# Substitutions in an antibody Fv directed at TrbK

The binder covered a largely helical surface of TrbK, an entry exclusion lipoprotein from Gammaproteobacteria. On this surface, neighbouring glutamates at the end of a helix lay among hydrophobic side chains and led into a short loop.

Target sequence: MRLSLLALFSITLFACNEESKEMTVYDYLVNKPLLDSDMQNCISGKENNVHKCDIVKSAYNRYNFFEEGLYSEKDLKEFGKK

Starting heavy and light variable domains: VH: QVQLVQSGAEVKKPGSSVKVSCKASGYTFSNSNIHWVRQAPGQGLEWMGIIFVQFDATYYNQRFKGRVTITADESTSTAYMELSSLRSEDTAVYYCARPGSYYYAIAYWGQGTLVTVSS VL: DIVMTQTPLSLSVTPGQPASISCRSSQSLVNVVGRIVLHWYLQKPGQSPQLLIYKASNRASGVPDRFSGSGSGTDFTLKISRVEAEDVGVYYCMQQYQAPRTFGQGTKLEIK

Predicted structure:
Amino acid sequence: MRLSLLALFSITLFACNEESKEMTVYDYLVNKPLLDSDMQNCISGKENNVHKCDIVKSAYNRYNFFEEGLYSEKDLKEFGKK
Amino acid sequence: QVQLVQSGAEVKKPGSSVKVSCKASGYTFSNSNIHWVRQAPGQGLEWMGIIFVQFDATYYNQRFKGRVTITADESTSTAYMELSSLRSEDTAVYYCARPGSYYYAIAYWGQGTLVTVSS
Amino acid sequence: DIVMTQTPLSLSVTPGQPASISCRSSQSLVNVVGRIVLHWYLQKPGQSPQLLIYKASNRASGVPDRFSGSGSGTDFTLKISRVEAEDVGVYYCMQQYQAPRTFGQGTKLEIK
């Protein structure tokens, strides 16, 4: 009677990743390793999606202000809009 | 070796302005932010503002109500803080400072510049 | 503005004895990535401030291990396990959560 629900939950976790393919400026600001990696790909031309690289570059240019604590909670909510 | 060397002490009259310099060395000047912090005699530390040298962008503590202007000259690796409409309560030691490698915590400080405002 | 409140404002300690300084913020200093953005500084007599502790509990390079920091949210503590003469000065906490950056009033440490 014990169903392999754990295996199904693992599969559903992989499926959930497909719905969040477009990262926001906020998503990059809170994930510095990904921001740095995607910025490198945008600079080198390995990533060539113009819209994605505009978001990446926006987050990269804002990271210094973000780390200095200069963005309000309202600003951060705006950076999370798609 | 990171160094911030400030201009010398100044004596000013009320209503005048002062411009304090902060010469940076030991790093690429545009790679770091410069903060300004002051300390009245016998008092604590008060943050005045920041310049993002790379972007020539500033953010000021609103307590100074537009009396403070922070600038930078990349060709001389020098930041400046100008405080206008001086009052006697502006008598303080003025510090420039920059973040270190510790999550933007301020870590390198200039030696301070005493500005005395007396009538 | 975030208000930073230190206690005590003055502390007189016999050499070799422990010291403890409290810092309380008017709001949580845990930022959106879960980082505690509270730092401790020492200003020795006649000197510029120097960074002691960053992110509440991490010693800066060259800071002796008798200094330790703890806390999260709104309540933070700096401890000196055995005070030495060179520890004399004023201790400040400072928040990096939002502008303007704000400091506690300072705690003056003296030797008895």

Residues were numbered sequentially along each chain. At the start, the heavy chain lay over target Asn64, Phe65 and Leu70, and the light chain over target Val30, Phe66, Gly69 and Leu76. Both chains reached target Glu67 and Glu68. All structures and outcomes were computed, and none was confirmed by experiment. Each mutant was built on the best design so far, called the parent sequence.

## 1. Light R35K

With light R35K, the binder ended up with weaker predicted binding. Arg35, in CDR-L1, had formed a salt bridge with target Glu67. Lysine kept the charge, so arginine's reach or its broad hydrogen-bonding group may have mattered, but the mutant could not be placed reliably on the target. Arginine was retained.

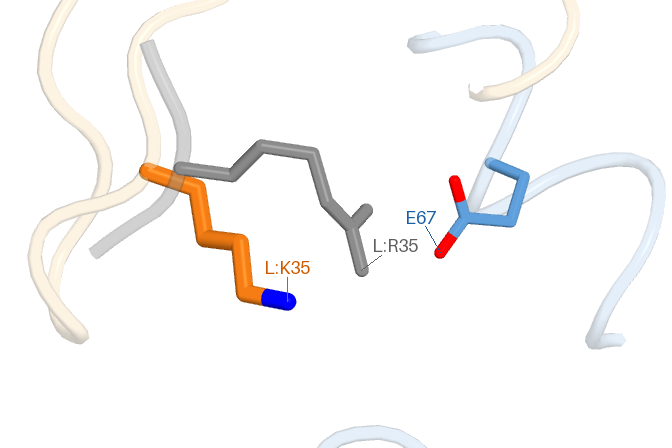
Light R35K laid onto the parent's pose near target Glu67, with the old side chain gray, the new one orange and the target residue blue. These views use one predicted model apiece and draw its polar contacts as dashes; the description keeps to bonds found in a majority of the models.

## 2. Heavy A57L

Binding was modelled for heavy A57L, which weakened it. Ala57, in CDR-H2, had rested against target Phe65. Leucine would ordinarily suit an aromatic neighbour, and without a dependable model of the complex the loss went unexplained. The parent sequence was kept.

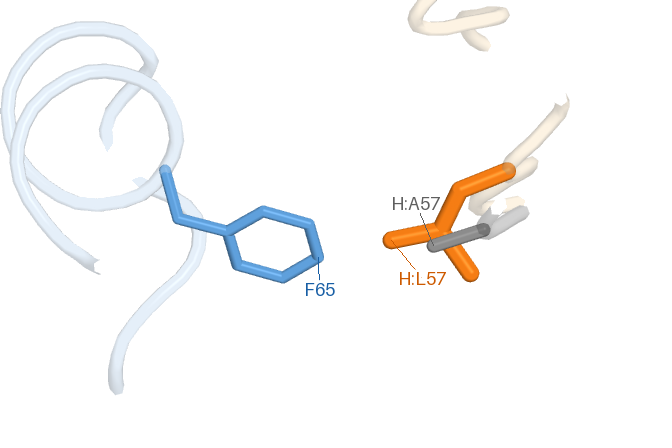
Heavy A57L beside target Phe65.

## 3. Heavy H35T

In the case of heavy H35T, affinity was expected to decrease. His35, in CDR-H1, had hydrogen-bonded to target Glu68. Threonine was perhaps too short to reach that carboxylate, although the mutant's binding arrangement remained uncertain. Histidine stayed.

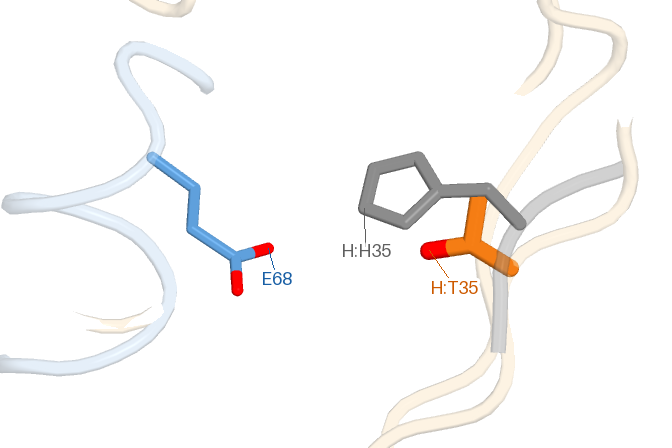
Heavy H35T beside target Glu68.

## 4. Heavy F52L

Introduced into the binder, heavy F52L gave a greatly improved predicted affinity. Phe52, in CDR-H2, had lain against target Asn64, Phe65, Glu68 and Leu70, and leucine kept all of these but Glu68. Nearby, heavy Ile50 gained contact with target Leu70, and heavy Tyr59 with target Phe65. The smaller hydrophobic side chain probably let its neighbours settle closer. This mutant became the parent sequence.

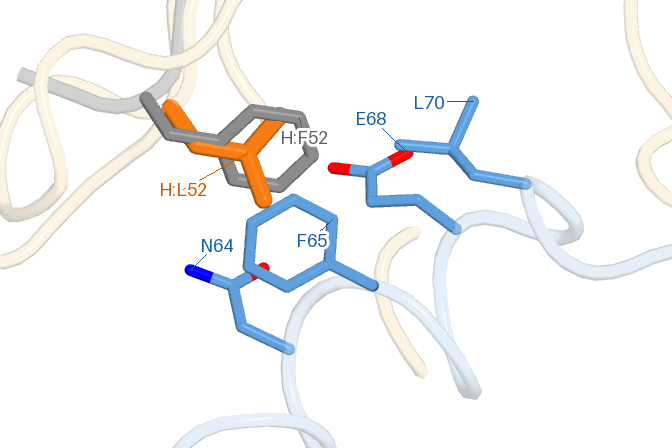
Heavy F52L among target Asn64, Phe65, Glu68 and Leu70.

## 5. Light R35N

With the parent sequence as the baseline, light R35N sharply lowered predicted affinity. No trustworthy complex emerged, but short, neutral asparagine could not have reproduced arginine's salt bridge to target Glu67. Together with the lysine result, this suggested that both charge and shape counted here. The substitution was dropped.

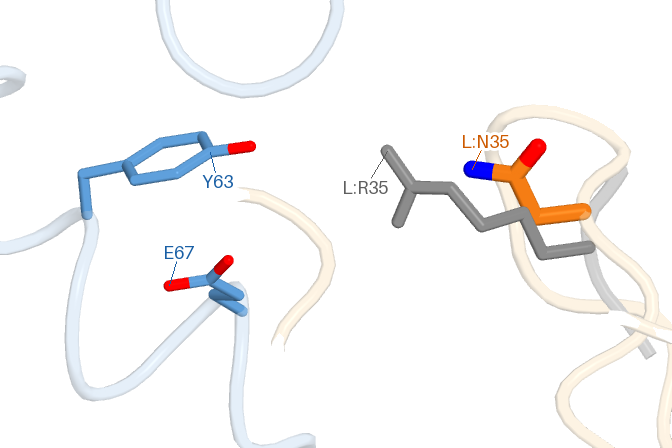
Light R35N near target Tyr63 and Glu67.

## 6. Heavy L52T

As for heavy L52T, the binder was predicted to bind less well. Threonine still met target Asn64 and Phe65 but lost leucine's contact with Leu70. Heavy Phe55 also parted from target Phe65, and heavy Tyr104 from target Asn64. A small polar side chain seemed to underfill this site, so leucine remained.

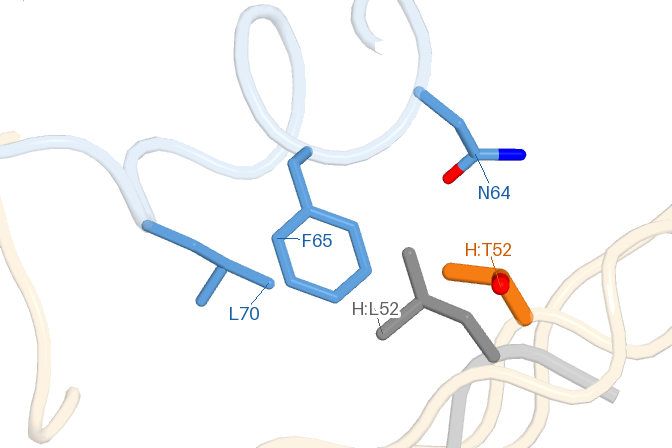
Heavy L52T with target Asn64, Phe65 and Leu70.

## 7. Light V37K and R101L

Binding was computed for light V37K and R101L, which together helped it. Val37, in CDR-L1, had made no consistent target contact, whereas lysine formed a salt bridge with target Glu67 and hydrogen-bonded to its backbone. In CDR-L3, replacing Arg101 removed a salt bridge to target Glu68, which leucine only grazed. Light Gln96 moved its hydrogen bond from the backbone of target Glu67 to Glu68.

The new polar contacts plausibly outweighed the lost one, although neither substitution was tested alone. Both were carried forward.

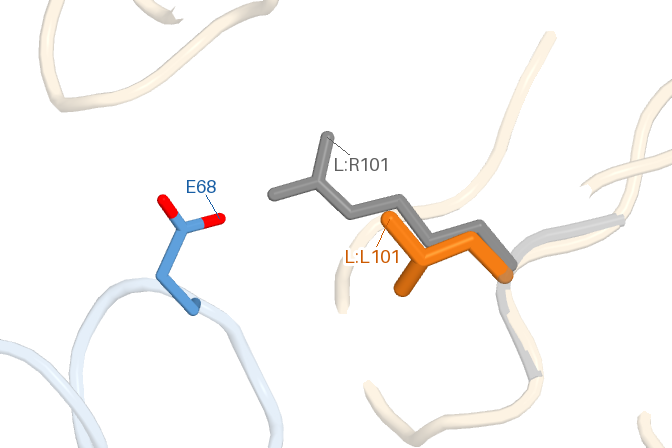
Light R101L beside target Glu68.

## 8. Light K37M

Following light K37M, affinity was expected to fall. Methionine, similar in length to lysine but uncharged, lost the salt bridge and backbone hydrogen bond to target Glu67 and scarcely reached it. Light Val32 lost contact with target Tyr26, while light Gln96 gained packing against target Glu68. The result pointed to the value of lysine's charged tip, and lysine was kept.

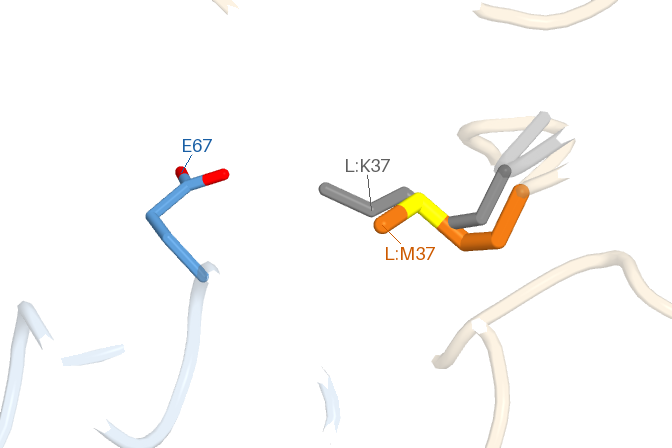
Light K37M beside target Glu67.

## 9. Heavy N33Y

Once introduced, heavy N33Y severely compromised predicted affinity. Asn33, in CDR-H1, had hydrogen-bonded to target Asn64 and Glu68. Tyrosine pressed against both but bonded only to Asn64, with which heavy Leu52 lost contact. Gains elsewhere, including a hydrogen bond from heavy Tyr104 to target Asn64, did not compensate. Covering a carboxylate while removing its polar partner was probably costly. Asparagine stayed.

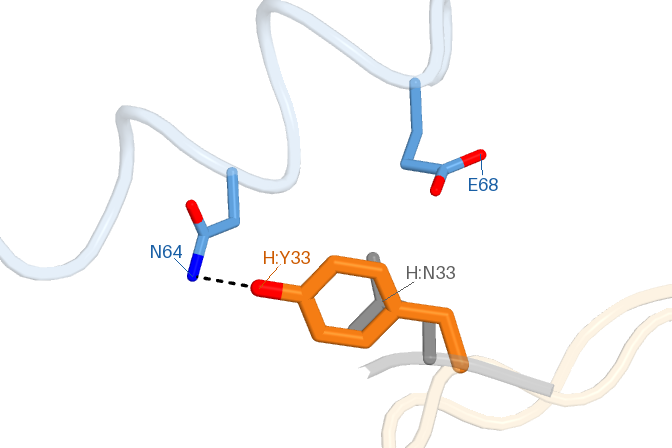
Heavy N33Y with target Asn64 and Glu68.

## 10. Light V33A

Relative to the parent sequence, light V33A raised predicted affinity. In that parent, Val33 of CDR-L1 had packed against target Val30, whereas alanine met both Val30 and Phe66. Light Val32, Arg35 and Gln96 gained packing against target Val30, Glu67 and Glu68, respectively. Trimming the side chain apparently let the light chain sit more snugly. Alanine entered the parent sequence.

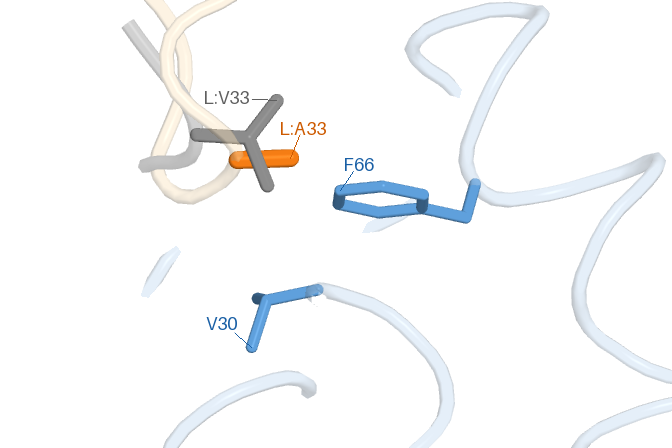
Light V33A with target Val30 and Phe66.

## 11. Heavy I50Q

With heavy I50Q, predicted binding ended up far weaker. Ile50, in CDR-H2, had nestled against target Glu68 and Leu70. A flexible polar side chain may have replaced that hydrophobic packing poorly, though the mutant's placement was too uncertain to show it. Isoleucine was retained.

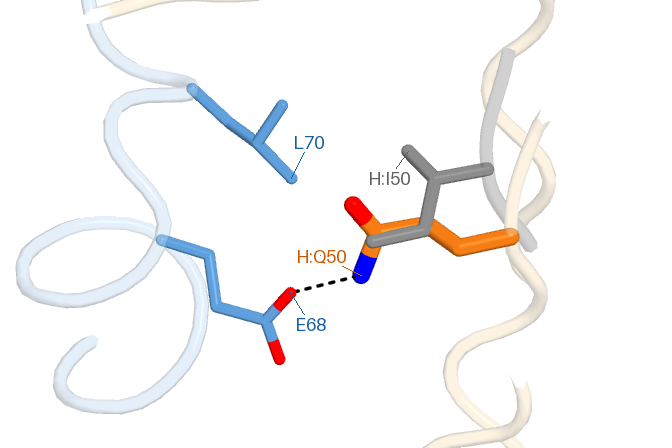
Heavy I50Q with target Glu68 and Leu70.

## 12. Light A99E

Binding was modelled for light A99E, which hurt it badly. Ala99, in CDR-L3, had shared a backbone-to-backbone hydrogen bond with target Gly69. Such a close approach may have left little room for glutamate, whose charge could also repel the target's nearby glutamates. No reliable complex was available to check either idea, and alanine was kept.

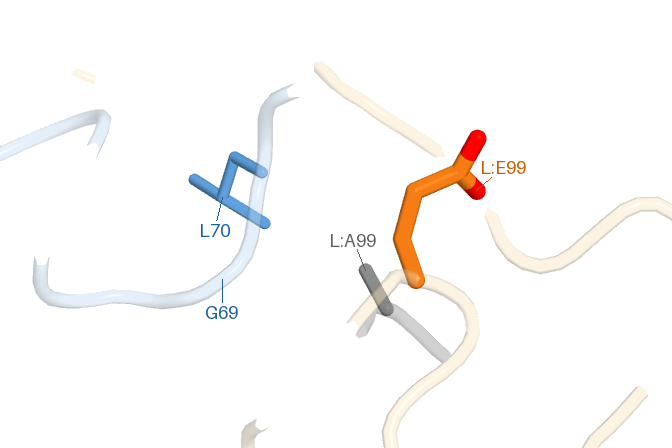
Light A99E near target Gly69 and Leu70.

## 13. Light A33F

In the case of light A33F, affinity was expected to drop steeply. Phenylalanine kept alanine's contact with target Val30 and reached Tyr26 but lost Phe66. Neighbouring light Val32 came away from target Val30, Phe66 and Leu76. The ring likely propped the loop off the surface, consistent with alanine having outperformed valine. The mutant was discarded.

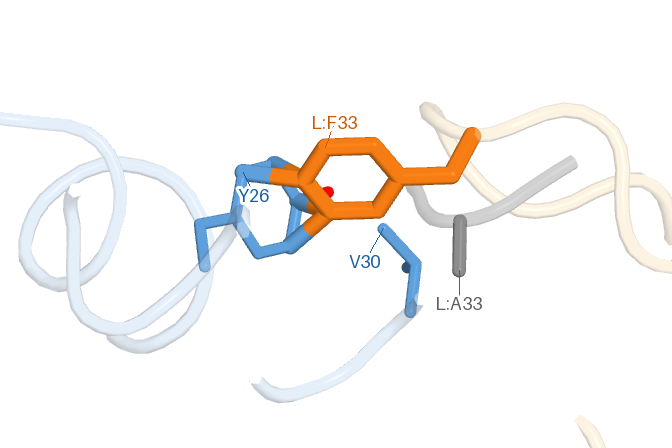
Light A33F near target Tyr26 and Val30, with the parent laid onto the mutant's pose.

## 14. Light N31Y

Placed in the binder, light N31Y gave a reduced predicted affinity. Asn31, in CDR-L1, had only brushed target Phe66, while tyrosine packed against Phe66 and Leu76. Other contacts also formed, but light Val32 lost target Tyr26 and Phe66, and heavy Phe55 shifted from target Asn61 to Asn64. The added packing may have displaced more useful contacts. The parent sequence stood.

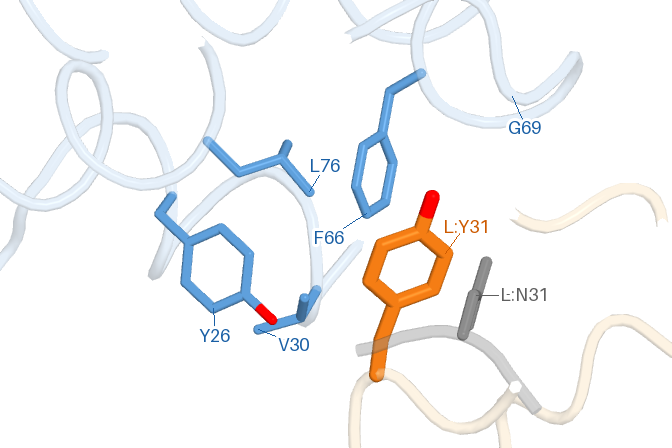
Light N31Y among target Tyr26, Val30, Phe66, Gly69 and Leu76.

## 15. Heavy L52I and A57W

Against the parent sequence, heavy L52I with A57W kept predicted affinity near baseline. In CDR-H2, Ile52 held target Phe65 and Leu70 but lost Asn64, while Trp57 added target Leu70 to alanine's contact with Phe65. Heavy Tyr59 lost target Phe65, and heavy Tyr104 gained target Tyr63. Gains and losses may have cancelled. Because tryptophan was tolerated in this pairing, bulk alone seemed unlikely to explain the A57L result. Neither substitution was adopted.

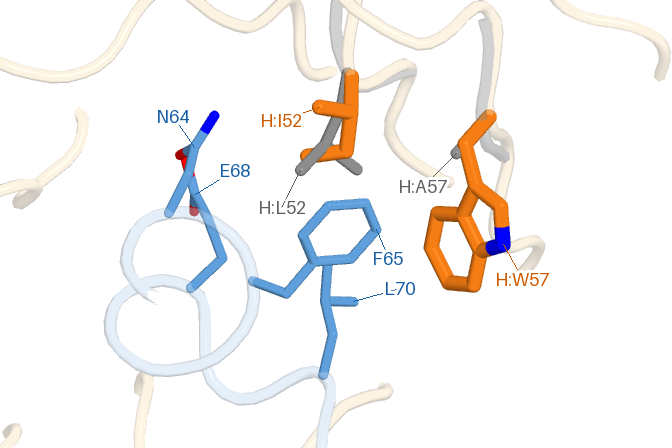
Heavy L52I and A57W with target Asn64, Phe65, Glu68 and Leu70.

## The final design

The best design carried heavy F52L and light V33A, V37K and R101L. It was predicted to bind far better than the starting Fv, and its interface was modelled with confidence.

Final sequence: VH: QVQLVQSGAEVKKPGSSVKVSCKASGYTFSNSNIHWVRQAPGQGLEWMGIILVQFDATYYNQRFKGRVTITADESTSTAYMELSSLRSEDTAVYYCARPGSYYYAIAYWGQGTLVTVSS VL: DIVMTQTPLSLSVTPGQPASISCRSSQSLVNVAGRIKLHWYLQKPGQSPQLLIYKASNRASGVPDRFSGSGSGTDFTLKISRVEAEDVGVYYCMQQYQAPLTFGQGTKLEIK

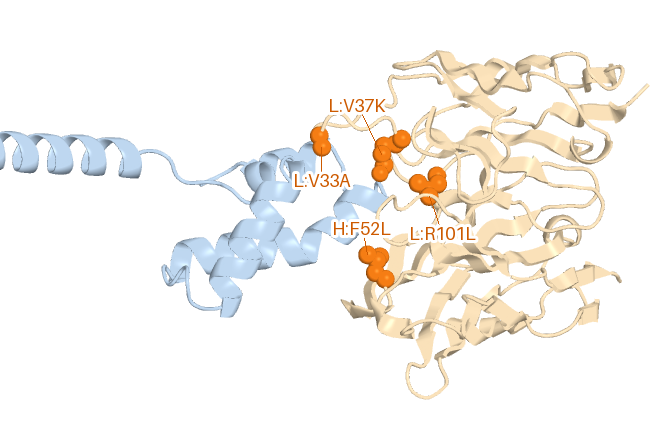
The whole final complex, with the target pale blue, the binder pale orange and side chains that differ from the start as orange spheres.

## What TrbK wants from a binder

The predictions favored well-placed polar partners for the target's glutamates: light Arg35 and Lys37 for Glu67, and heavy Asn33, heavy His35 and light Gln96 for Glu68. The salt bridge from light Arg101 was dispensable, at least when light Lys37 arrived with its removal.

Around this centre, they favored closely fitting hydrophobic side chains. Heavy Ile50 and a medium-sized aliphatic residue at heavy position 52, flanked by heavy Phe55 and Tyr59, covered the patch around target Phe65 and Leu70, while heavy Tyr104 lay across target Asn64 and the glutamates. Light Val32 and a small residue at light position 33 suited target Val30 and Phe66, and light Ala99 met the backbone of target Gly69.

The predictions argued against bulky rings at light positions 31 and 33 or heavy position 33, polar replacements at heavy positions 50 and 52, and glutamate at light position 99. Even swapping light Arg35 for lysine was disfavored, so matching charge without matching geometry appeared insufficient.